# Side-chain preferences of a nanobody against a DUF559 protein

A tryptophan on a strand, beside a phenylalanine and near a largely hydrophobic helix, is the most distinctive residue of the site examined here. The target is a DUF559 domain-containing protein from Pseudomonadota, possibly a single domain of it.

Target: MALRFRGPSPRTTARARRLRREATPAEKRLWNQIKDRRLAGHKFVRQVPIGPYFTDFVCREARLVVEVDGGQHCESAHDLRRDAFLRAEGFEVLRFWNVDIFGAMDGVLTAILARLPPTGEV

Starting nanobody (VHH): EVQLVESGGGLVQPGGSLTLSCAASGSSFSTYAVAWYRQAPGKKRELVAGINPRGSTLYADSVKGRFTISRDNAKNSVYLQMNSLRAEDTAVYYCAVVDGSGRLKFHWGQGTLVTVSS

Predicted complex (target, then binder):
């Protein structure tokens, strides 16, 4: 059976569209700055599953996860396990508060740049 | 702890050129992204250019094509070559190191003044 029509394409498209409509204003602002290779030519993809965890933004060539946090200051055990899992999979995690996204975007972009490989080198 | 010292500011005529230097001391300069920011009177501090340890660069639109950022890790230094200077480039220029440890952290230098005036 496994017809292409019943495959992931239609559901994947609907899920992606729904997820984009649910993006926070902070996530939208950051995406606008990094989408379409706008940040030093690197490709970012949003809302990427890695293992059991859903991530906000990923640059696969840098193995970098970028997360936008709604301003919570708690270091929950779940967040620690999530970050440990992502790091064990070879990813580095950068997490930014909404206040930095809205008030210090240039600093956010500079911090992301710090973790990117050279552009156009390959 | 990293400490940053900017130098190379001064008075220059429109259309002229100037090279700013940012010398770092302390551990691990070669692992940090370094950025130049500037602050004109009455304005907020803004990004001018950034460079990461591996040479990837970022420029503000207002300086792209006129300014070039570079680094020399052996000398723990970052440079900003500023060409085709305009009056609106007048500002105090600061270099900054981004710690990059999961939360946004900056370490600032004291700044160097650039005045573009005829």
């Amino acid at each position: 059976m496994a017809l292409r029509f019943r495959g992931p394409s239609p559901r994947t498209t609907a899920r992606a569209r729904r997820l984009r409509r649910e993006a926070t204003p902070a996530e939208k602002r950051l995406w606008n700055q990094i989408k379409d290779r706008r940040l030093a030519g690197h490709k970012f993809v949003r809302q990427v599953p890695i293992g059991p965890y859903f991530t906000d933004f990923v640059c696969r060539e840098a193995r970098l996860v970028v997360e936008v946090d709604g301003g919570q200051h708690c270091e929950s055990a779940h967040d620690l396990r999530r970050d440990a899992f992502l790091r064990a999979e070879g990813f580095e995690v950068l997490r930014f508060w909404n206040v930095d996204i809205f008030g210090a975007m240039d600093g956010v972009l500079t911090a992301i740049l710090a973790r990117l490989p050279p552009t156009g080198e390959v | 702890e990293v400490q940053l010292v900017e130098s190379g500011g001064g008075l220059v005529q429109p259309g002229g050129s100037l090279t700013l230097s940012c010398a770092a001391s302390g551990s691990s300069f070669s692992t940090y992204a370094v950025a130049w920011y500037r602050q004109a009177p009455g304005k907020k501090r803004e990004l001018v250019a950034g460079i990461n340890p591996r040479g990837s660069t970022l420029y503000a639109d207002s300086v792209k094509g006129r300014f070039t950022i570079s680094r020399d890790n052996a000398k723990n230094s970052v440079y900003l070559q500023m060409n085709s200077l305009r009056a609106e480039d007048t500002a105090v220029y600061y270099c900054a190191v981004v710690d990059g440890s999961g939360r946004l952290k900056f370490h600032w230098g004291q700044g160097t003044l650039v005045t573009v005036s005829s």

All structures and binding outcomes are computed predictions, not measurements. Numbering runs sequentially along each chain and follows no antibody scheme. Mutations are always in the binder, and each variant is compared with its parent, the best design so far.

## 1. Positions 52 and 101

This variant has glycine in place of both Asn52 in CDR2 and Ser101 in CDR3. The starting design has no reliable pose, so their contacts are unknown. The predicted result is a large improvement, and the variant becomes the parent.

Gly52 grazes target Leu113, and Gly101 makes no lasting contact. Removing side chains may relieve crowding or let the loops bend, but neither mutation can be credited alone.

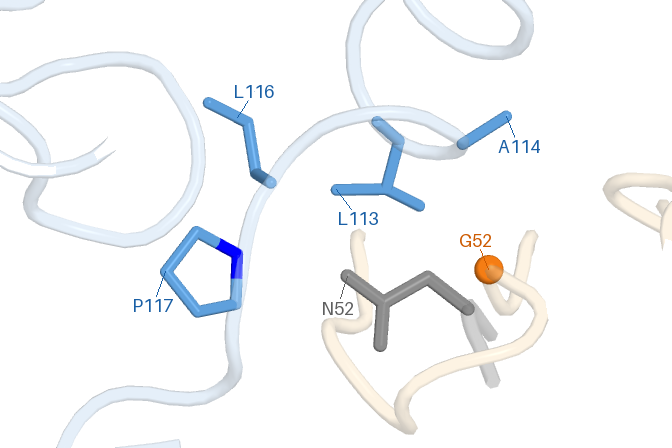
Glycine in place of Asn52 near target Leu113, Ala114 and Leu116, with the old side chain gray, the new residue orange and the target blue. Here and below, any dashes link polar atoms that lie close in one sampled model; only those that persist from model to model count as bonds in the text.

## 2. Positions 50 and 51

CDR2 receives glutamate in place of Gly50 and valine in place of Ile51, where both old residues lightly touch target Leu113. With this pair, predicted binding worsens sharply, and the parent stays.

No dependable pose emerges. A charged side chain may fit poorly beside the leucine, although the valine could also contribute.

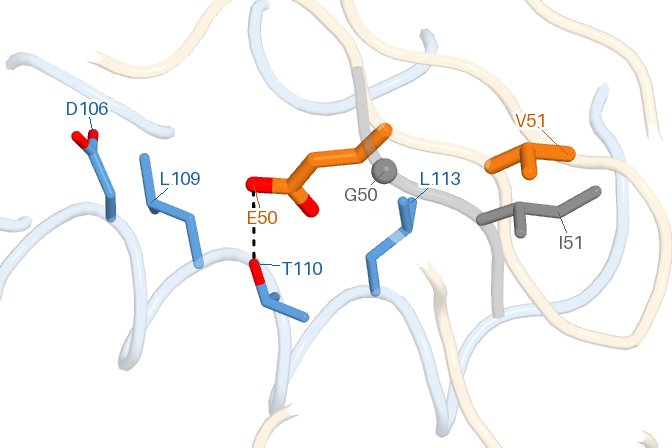
Glutamate in place of Gly50 and valine in place of Ile51, near target Leu109, Thr110 and Leu113.

## 3. Positions 55 and 58

Here CDR2 has tryptophan in place of Gly55 and asparagine in place of Leu58. Gly55 has no consistent contact, while Leu58 rests against target Leu39, Leu109 and Leu113. The variant is predicted to associate far less readily than the parent and is dropped.

Its placement is uncertain. Polar asparagine plausibly suits the leucine cluster poorly, and tryptophan may distort the loop.

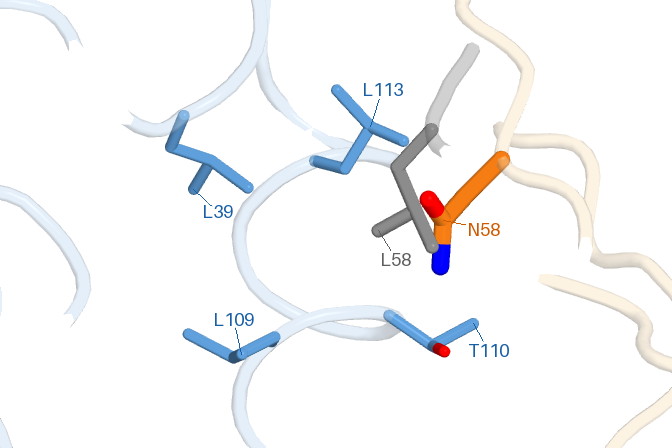
Asparagine in place of Leu58, near target Leu39, Leu109 and Leu113.

## 4. Position 98

The single mutation is alanine in place of Val98, a CDR3 residue lying against target Gly107 and Thr110. In summary, the prediction is a setback, so valine stays.

Ala98 retains the contact with target Thr110 but not Gly107. Binder Tyr37 gains a hydrogen bond to the backbone of target Asp106, while binder Ser56 and Leu58 lose their packing against target Leu113 and Leu109, respectively. Valine probably fills the space over the helix glycine better.

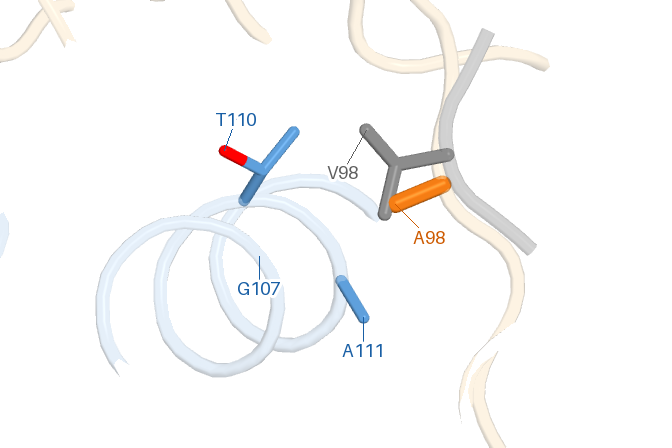
Alanine in place of Val98, near target Gly107, Thr110 and Ala111.

## 5. Position 99

CDR3 takes glutamate in place of Asp99, which has no persistent target contact. The consequence is that predicted binding improves, and the mutation is carried forward.

Glu99 keeps the negative charge, adds a methylene and just brushes target Ala111. So faint a contact does not explain the gain.

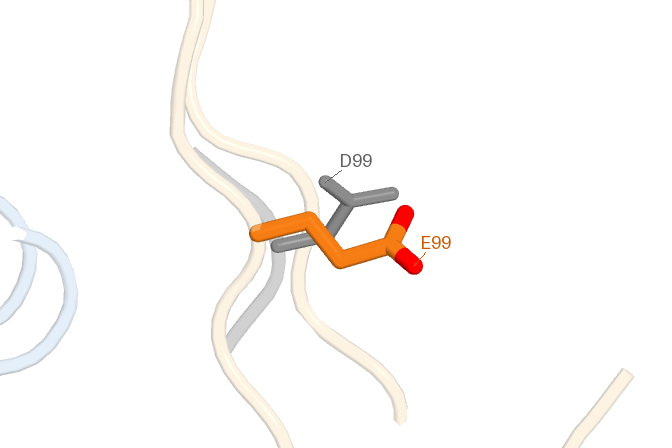
Glutamate in place of Asp99, with no target residue close enough to draw.

## 6. Positions 98 and 104

This variant has tyrosine in place of Val98 and asparagine in place of Leu104, also in CDR3. Val98 meets target Gly107 and Thr110. Leu104 nestles among target Phe96, Asp100, Ala104, Gly107 and Val108, and its backbone hydrogen-bonds to that aspartate. The variant is expected to associate much less readily than the parent, which is retained.

No credible complex results. Tyrosine may be too large against the helix, and asparagine too polar for the mostly hydrophobic patch.

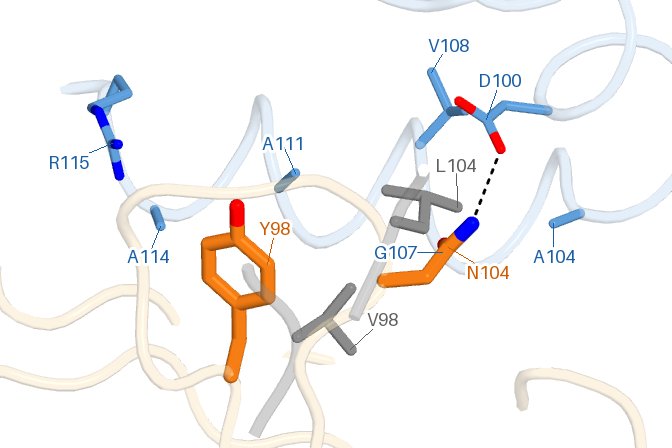
Tyrosine in place of Val98 and asparagine in place of Leu104, near target Asp100, Gly107 and Val108.

## 7. Positions 98 and 104

The same residues, with the same contacts, are changed differently: threonine in place of Val98 and valine in place of Leu104. The computed outcome is a large setback, and neither is kept.

Thr98 hydrogen-bonds to target Thr110 but loses valine's packing. Val104 keeps leucine's contacts except target Ala104. Binder Ala33 and Leu58 also lose their packing against target Thr110 and Leu109, respectively. The new bond apparently cannot offset a looser nonpolar fit.

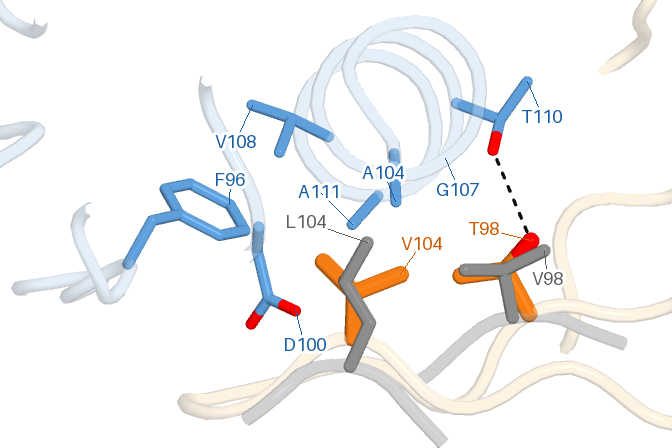
Threonine in place of Val98 and valine in place of Leu104, near target Phe96, Gly107 and Thr110.

## 8. Positions 33 and 57

The mutations are serine in place of Ala33 in CDR1 and leucine in place of Thr57 in CDR2. Ala33 sits against target Thr110 and Ala114, while Thr57 skims target Ala40 and Leu113. For this pair, modelled binding improves, and both enter the parent.

Ser33 still rests on target Thr110 and hydrogen-bonds to its backbone and that of Ala114. Leu57 skims the same residues as threonine, and binder Leu58 loses its packing against target Leu113. The serine hydroxyl is a plausible source of the gain, but its effect is not isolated.

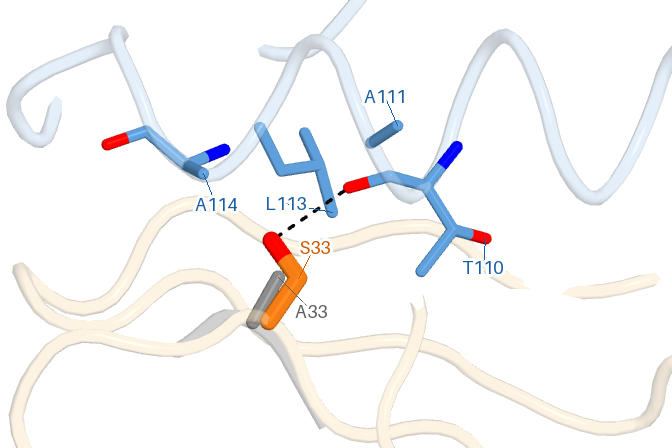
Serine in place of Ala33, near target Thr110 and Ala114.

## 9. Positions 35 and 103

This variant carries asparagine in place of Ala35 in CDR1 and glutamine in place of Arg103 in CDR3. Ala35 grazes target Thr110. Arg103 lies along target Trp97, Val99 and Asp100, forming a salt bridge with the aspartate. The variant is predicted to associate far less readily than the parent and is set aside.

Its pose is unresolved. Neutral glutamine cannot form the salt bridge, a likely cost, and asparagine may crowd the helix.

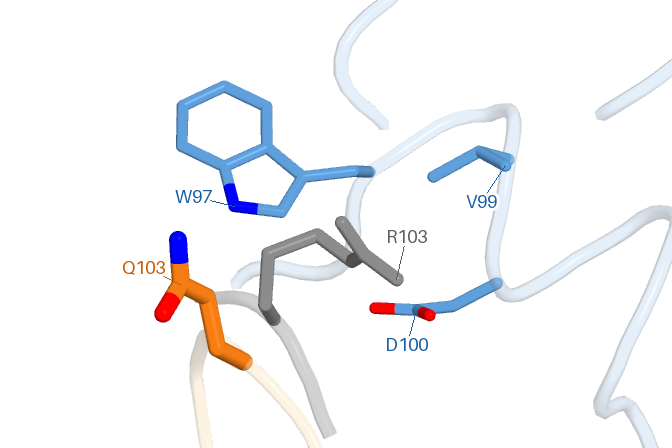
Glutamine in place of Arg103, near target Trp97, Val99 and Asp100.

## 10. Positions 104 and 106

CDR3 receives histidine in place of Leu104 and serine in place of Phe106. In this parent, Leu104 contacts target Phe96, Asp100, Gly107 and Val108, and Phe106 also covers that glycine. The prediction amounts to a large setback, leaving the parent unchanged.

The binder cannot be placed reliably. Both mutations add polarity, probably weakening the nonpolar cover over target Gly107.

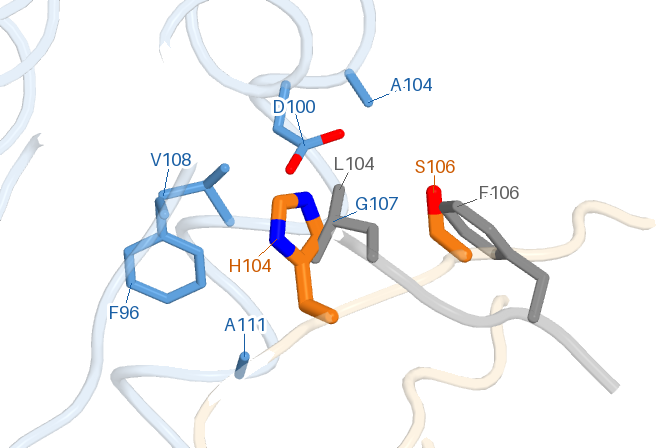
Histidine in place of Leu104 and serine in place of Phe106, near target Phe96, Gly107 and Val108.

## 11. Positions 56 and 101

Tryptophan stands in place of both Ser56 in CDR2 and Gly101. Ser56 rests against target Leu116 and hydrogen-bonds to its backbone, while Gly101 brushes target Leu94, Arg95 and Phe96. As a consequence, computed binding worsens greatly, and the parent stays.

There is no trustworthy pose. The serine hydroxyl is lost, and either indole ring may be too bulky.

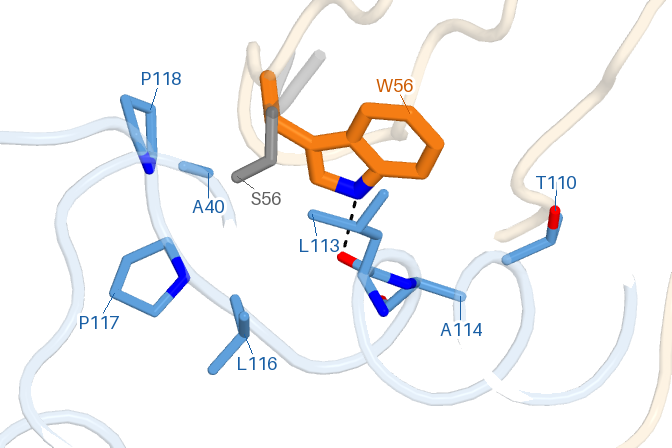
Tryptophan in place of Ser56, near target Leu113, Leu116 and Pro117.

## 12. Positions 100 and 104

CDR3 has tryptophan in place of Gly100 and lysine in place of Leu104. Gly100 lightly touches target Leu94, Phe96 and Ala111, and Leu104 occupies the patch around target Phe96 and Val108. The variant is expected to associate far less readily than the parent and is not kept.

No binding arrangement is well defined. Lysine may bury a charge, and tryptophan may crowd the target strand.

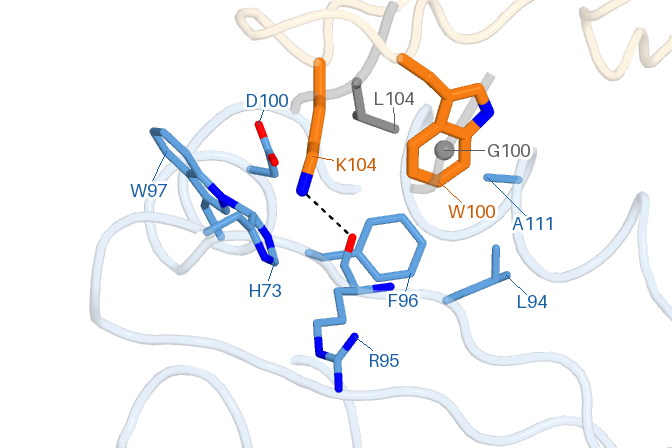
Tryptophan in place of Gly100 and lysine in place of Leu104, near target Leu94, Phe96 and Asp100.

## 13. Position 56

The mutation is glycine in place of Ser56, the hydrogen-bonding partner of the target Leu116 backbone. Overall, the prediction is a setback, and serine is retained.

Gly56 only grazes target Leu113. Losing the bond and the packing at target Leu116 probably accounts for the decline.

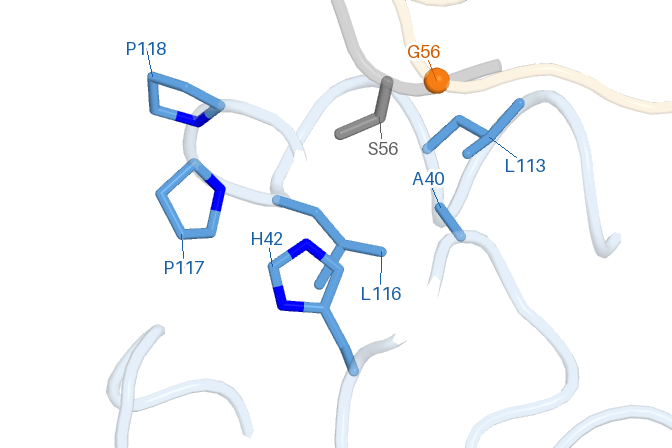
Glycine in place of Ser56, near target Leu113, Leu116 and Pro117.

## 14. Positions 33 and 103

This variant has aspartate in place of Ser33, which bonds to the target helix backbone, and tyrosine in place of Arg103, which pairs with target Asp100. With these mutations, predicted binding worsens sharply, and neither is adopted.

The pose is uncertain. Charged aspartate cannot donate hydrogen bonds to backbone carbonyls, and tyrosine cannot form a salt bridge, so either could be responsible.

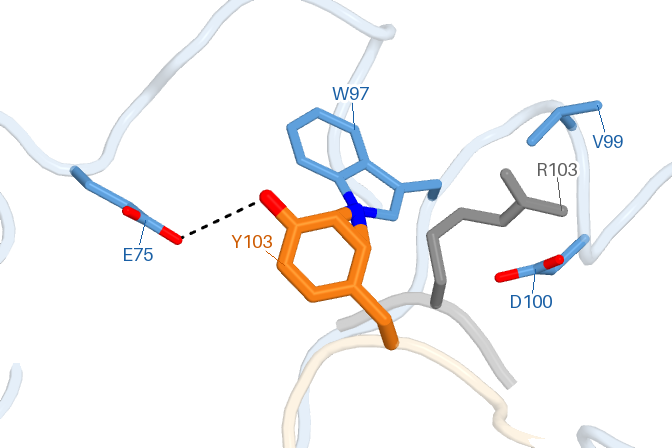
Tyrosine in place of Arg103, near target Trp97, Val99 and Asp100.

## 15. Position 33

Isoleucine stands in place of Ser33, which hydrogen-bonds to the backbone of target Thr110 and Ala114. The variant is predicted to associate much less readily than the parent, so serine remains.

No convincing pose is found. Because alanine supports a pose in earlier parents, isoleucine's branched bulk is a likelier cause than the missing hydroxyl alone.

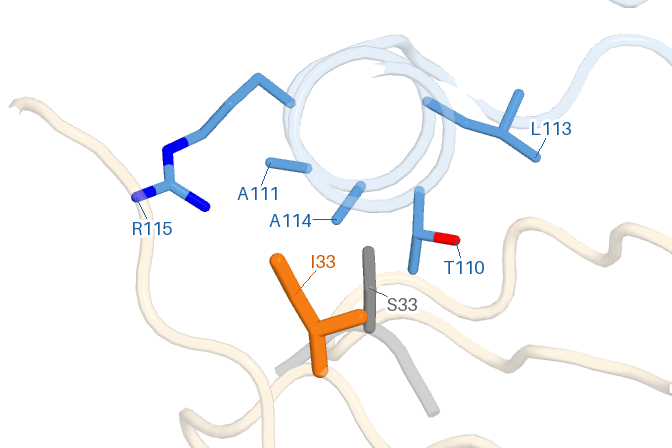
Isoleucine in place of Ser33, near target Thr110, Leu113 and Ala114.

## 16. Positions 101 and 104

CDR3 takes glutamine in place of Gly101 and asparagine in place of Leu104. Gly101 skims the target strand from Leu94 to Phe96, and Leu104 meets target Phe96, Asp100, Gly107 and Val108. The computed result is a large setback, and the parent stands.

Contacts cannot be assigned reliably. Asparagine may forfeit hydrophobic packing, while glutamine may hinder the loop's approach to the strand.

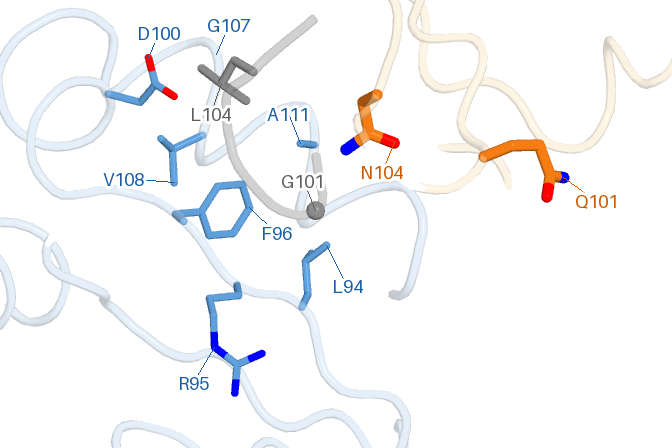
Glutamine in place of Gly101 and asparagine in place of Leu104, laid onto the parent's pose near target Arg95, Phe96 and Val108.

## What the predictions favor

The best design is variant 8, which differs from the start by Ser33, Gly52, Leu57, Glu99 and Gly101. Its predicted binding is far better than the start's, and its interface is modelled with moderate confidence.

Final design: EVQLVESGGGLVQPGGSLTLSCAASGSSFSTYSVAWYRQAPGKKRELVAGIGPRGSLLYADSVKGRFTISRDNAKNSVYLQMNSLRAEDTAVYYCAVVEGGGRLKFHWGQGTLVTVSS

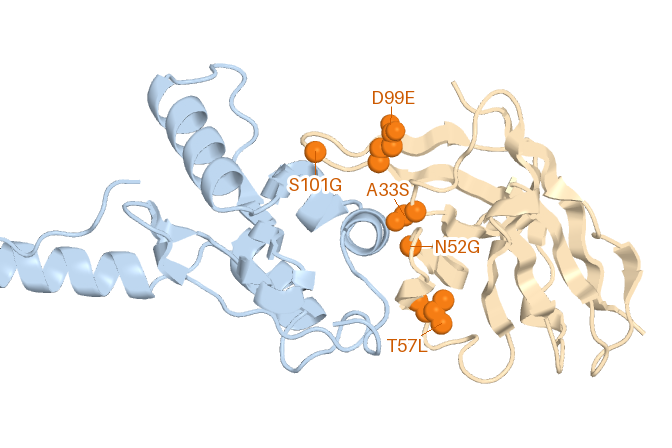
The final complex, with the target pale blue, the binder pale orange and side chains that differ from the start as orange spheres.

The predictions favor a close nonpolar fit along the target helix, with binder Val98, Leu104 and Phe106 around target Gly107, and binder Leu58 against target Leu109. Only Val98 among these is tested alone, although every variant replacing Leu104 fares far worse.

They also favor small hydroxyl side chains facing the target backbone, at binder Ser33 and Ser56, and apparently a positive charge at binder Arg103, opposite target Asp100. Binder Gly102 adds a backbone hydrogen bond to target Arg95, while binder Leu47, Pro53 and Arg54 supply further, untested packing. Glycines at binder positions 52 and 101 are favored as a pair, and glutamate is preferred to aspartate at 99.

In the binder, the predictions argue against bulk at 33 and against trimming Ser56 or Val98. Less directly, the paired mutations warn against polar replacements for the hydrophobic residues, removal of the Arg103 charge, and large side chains in place of the loop glycines.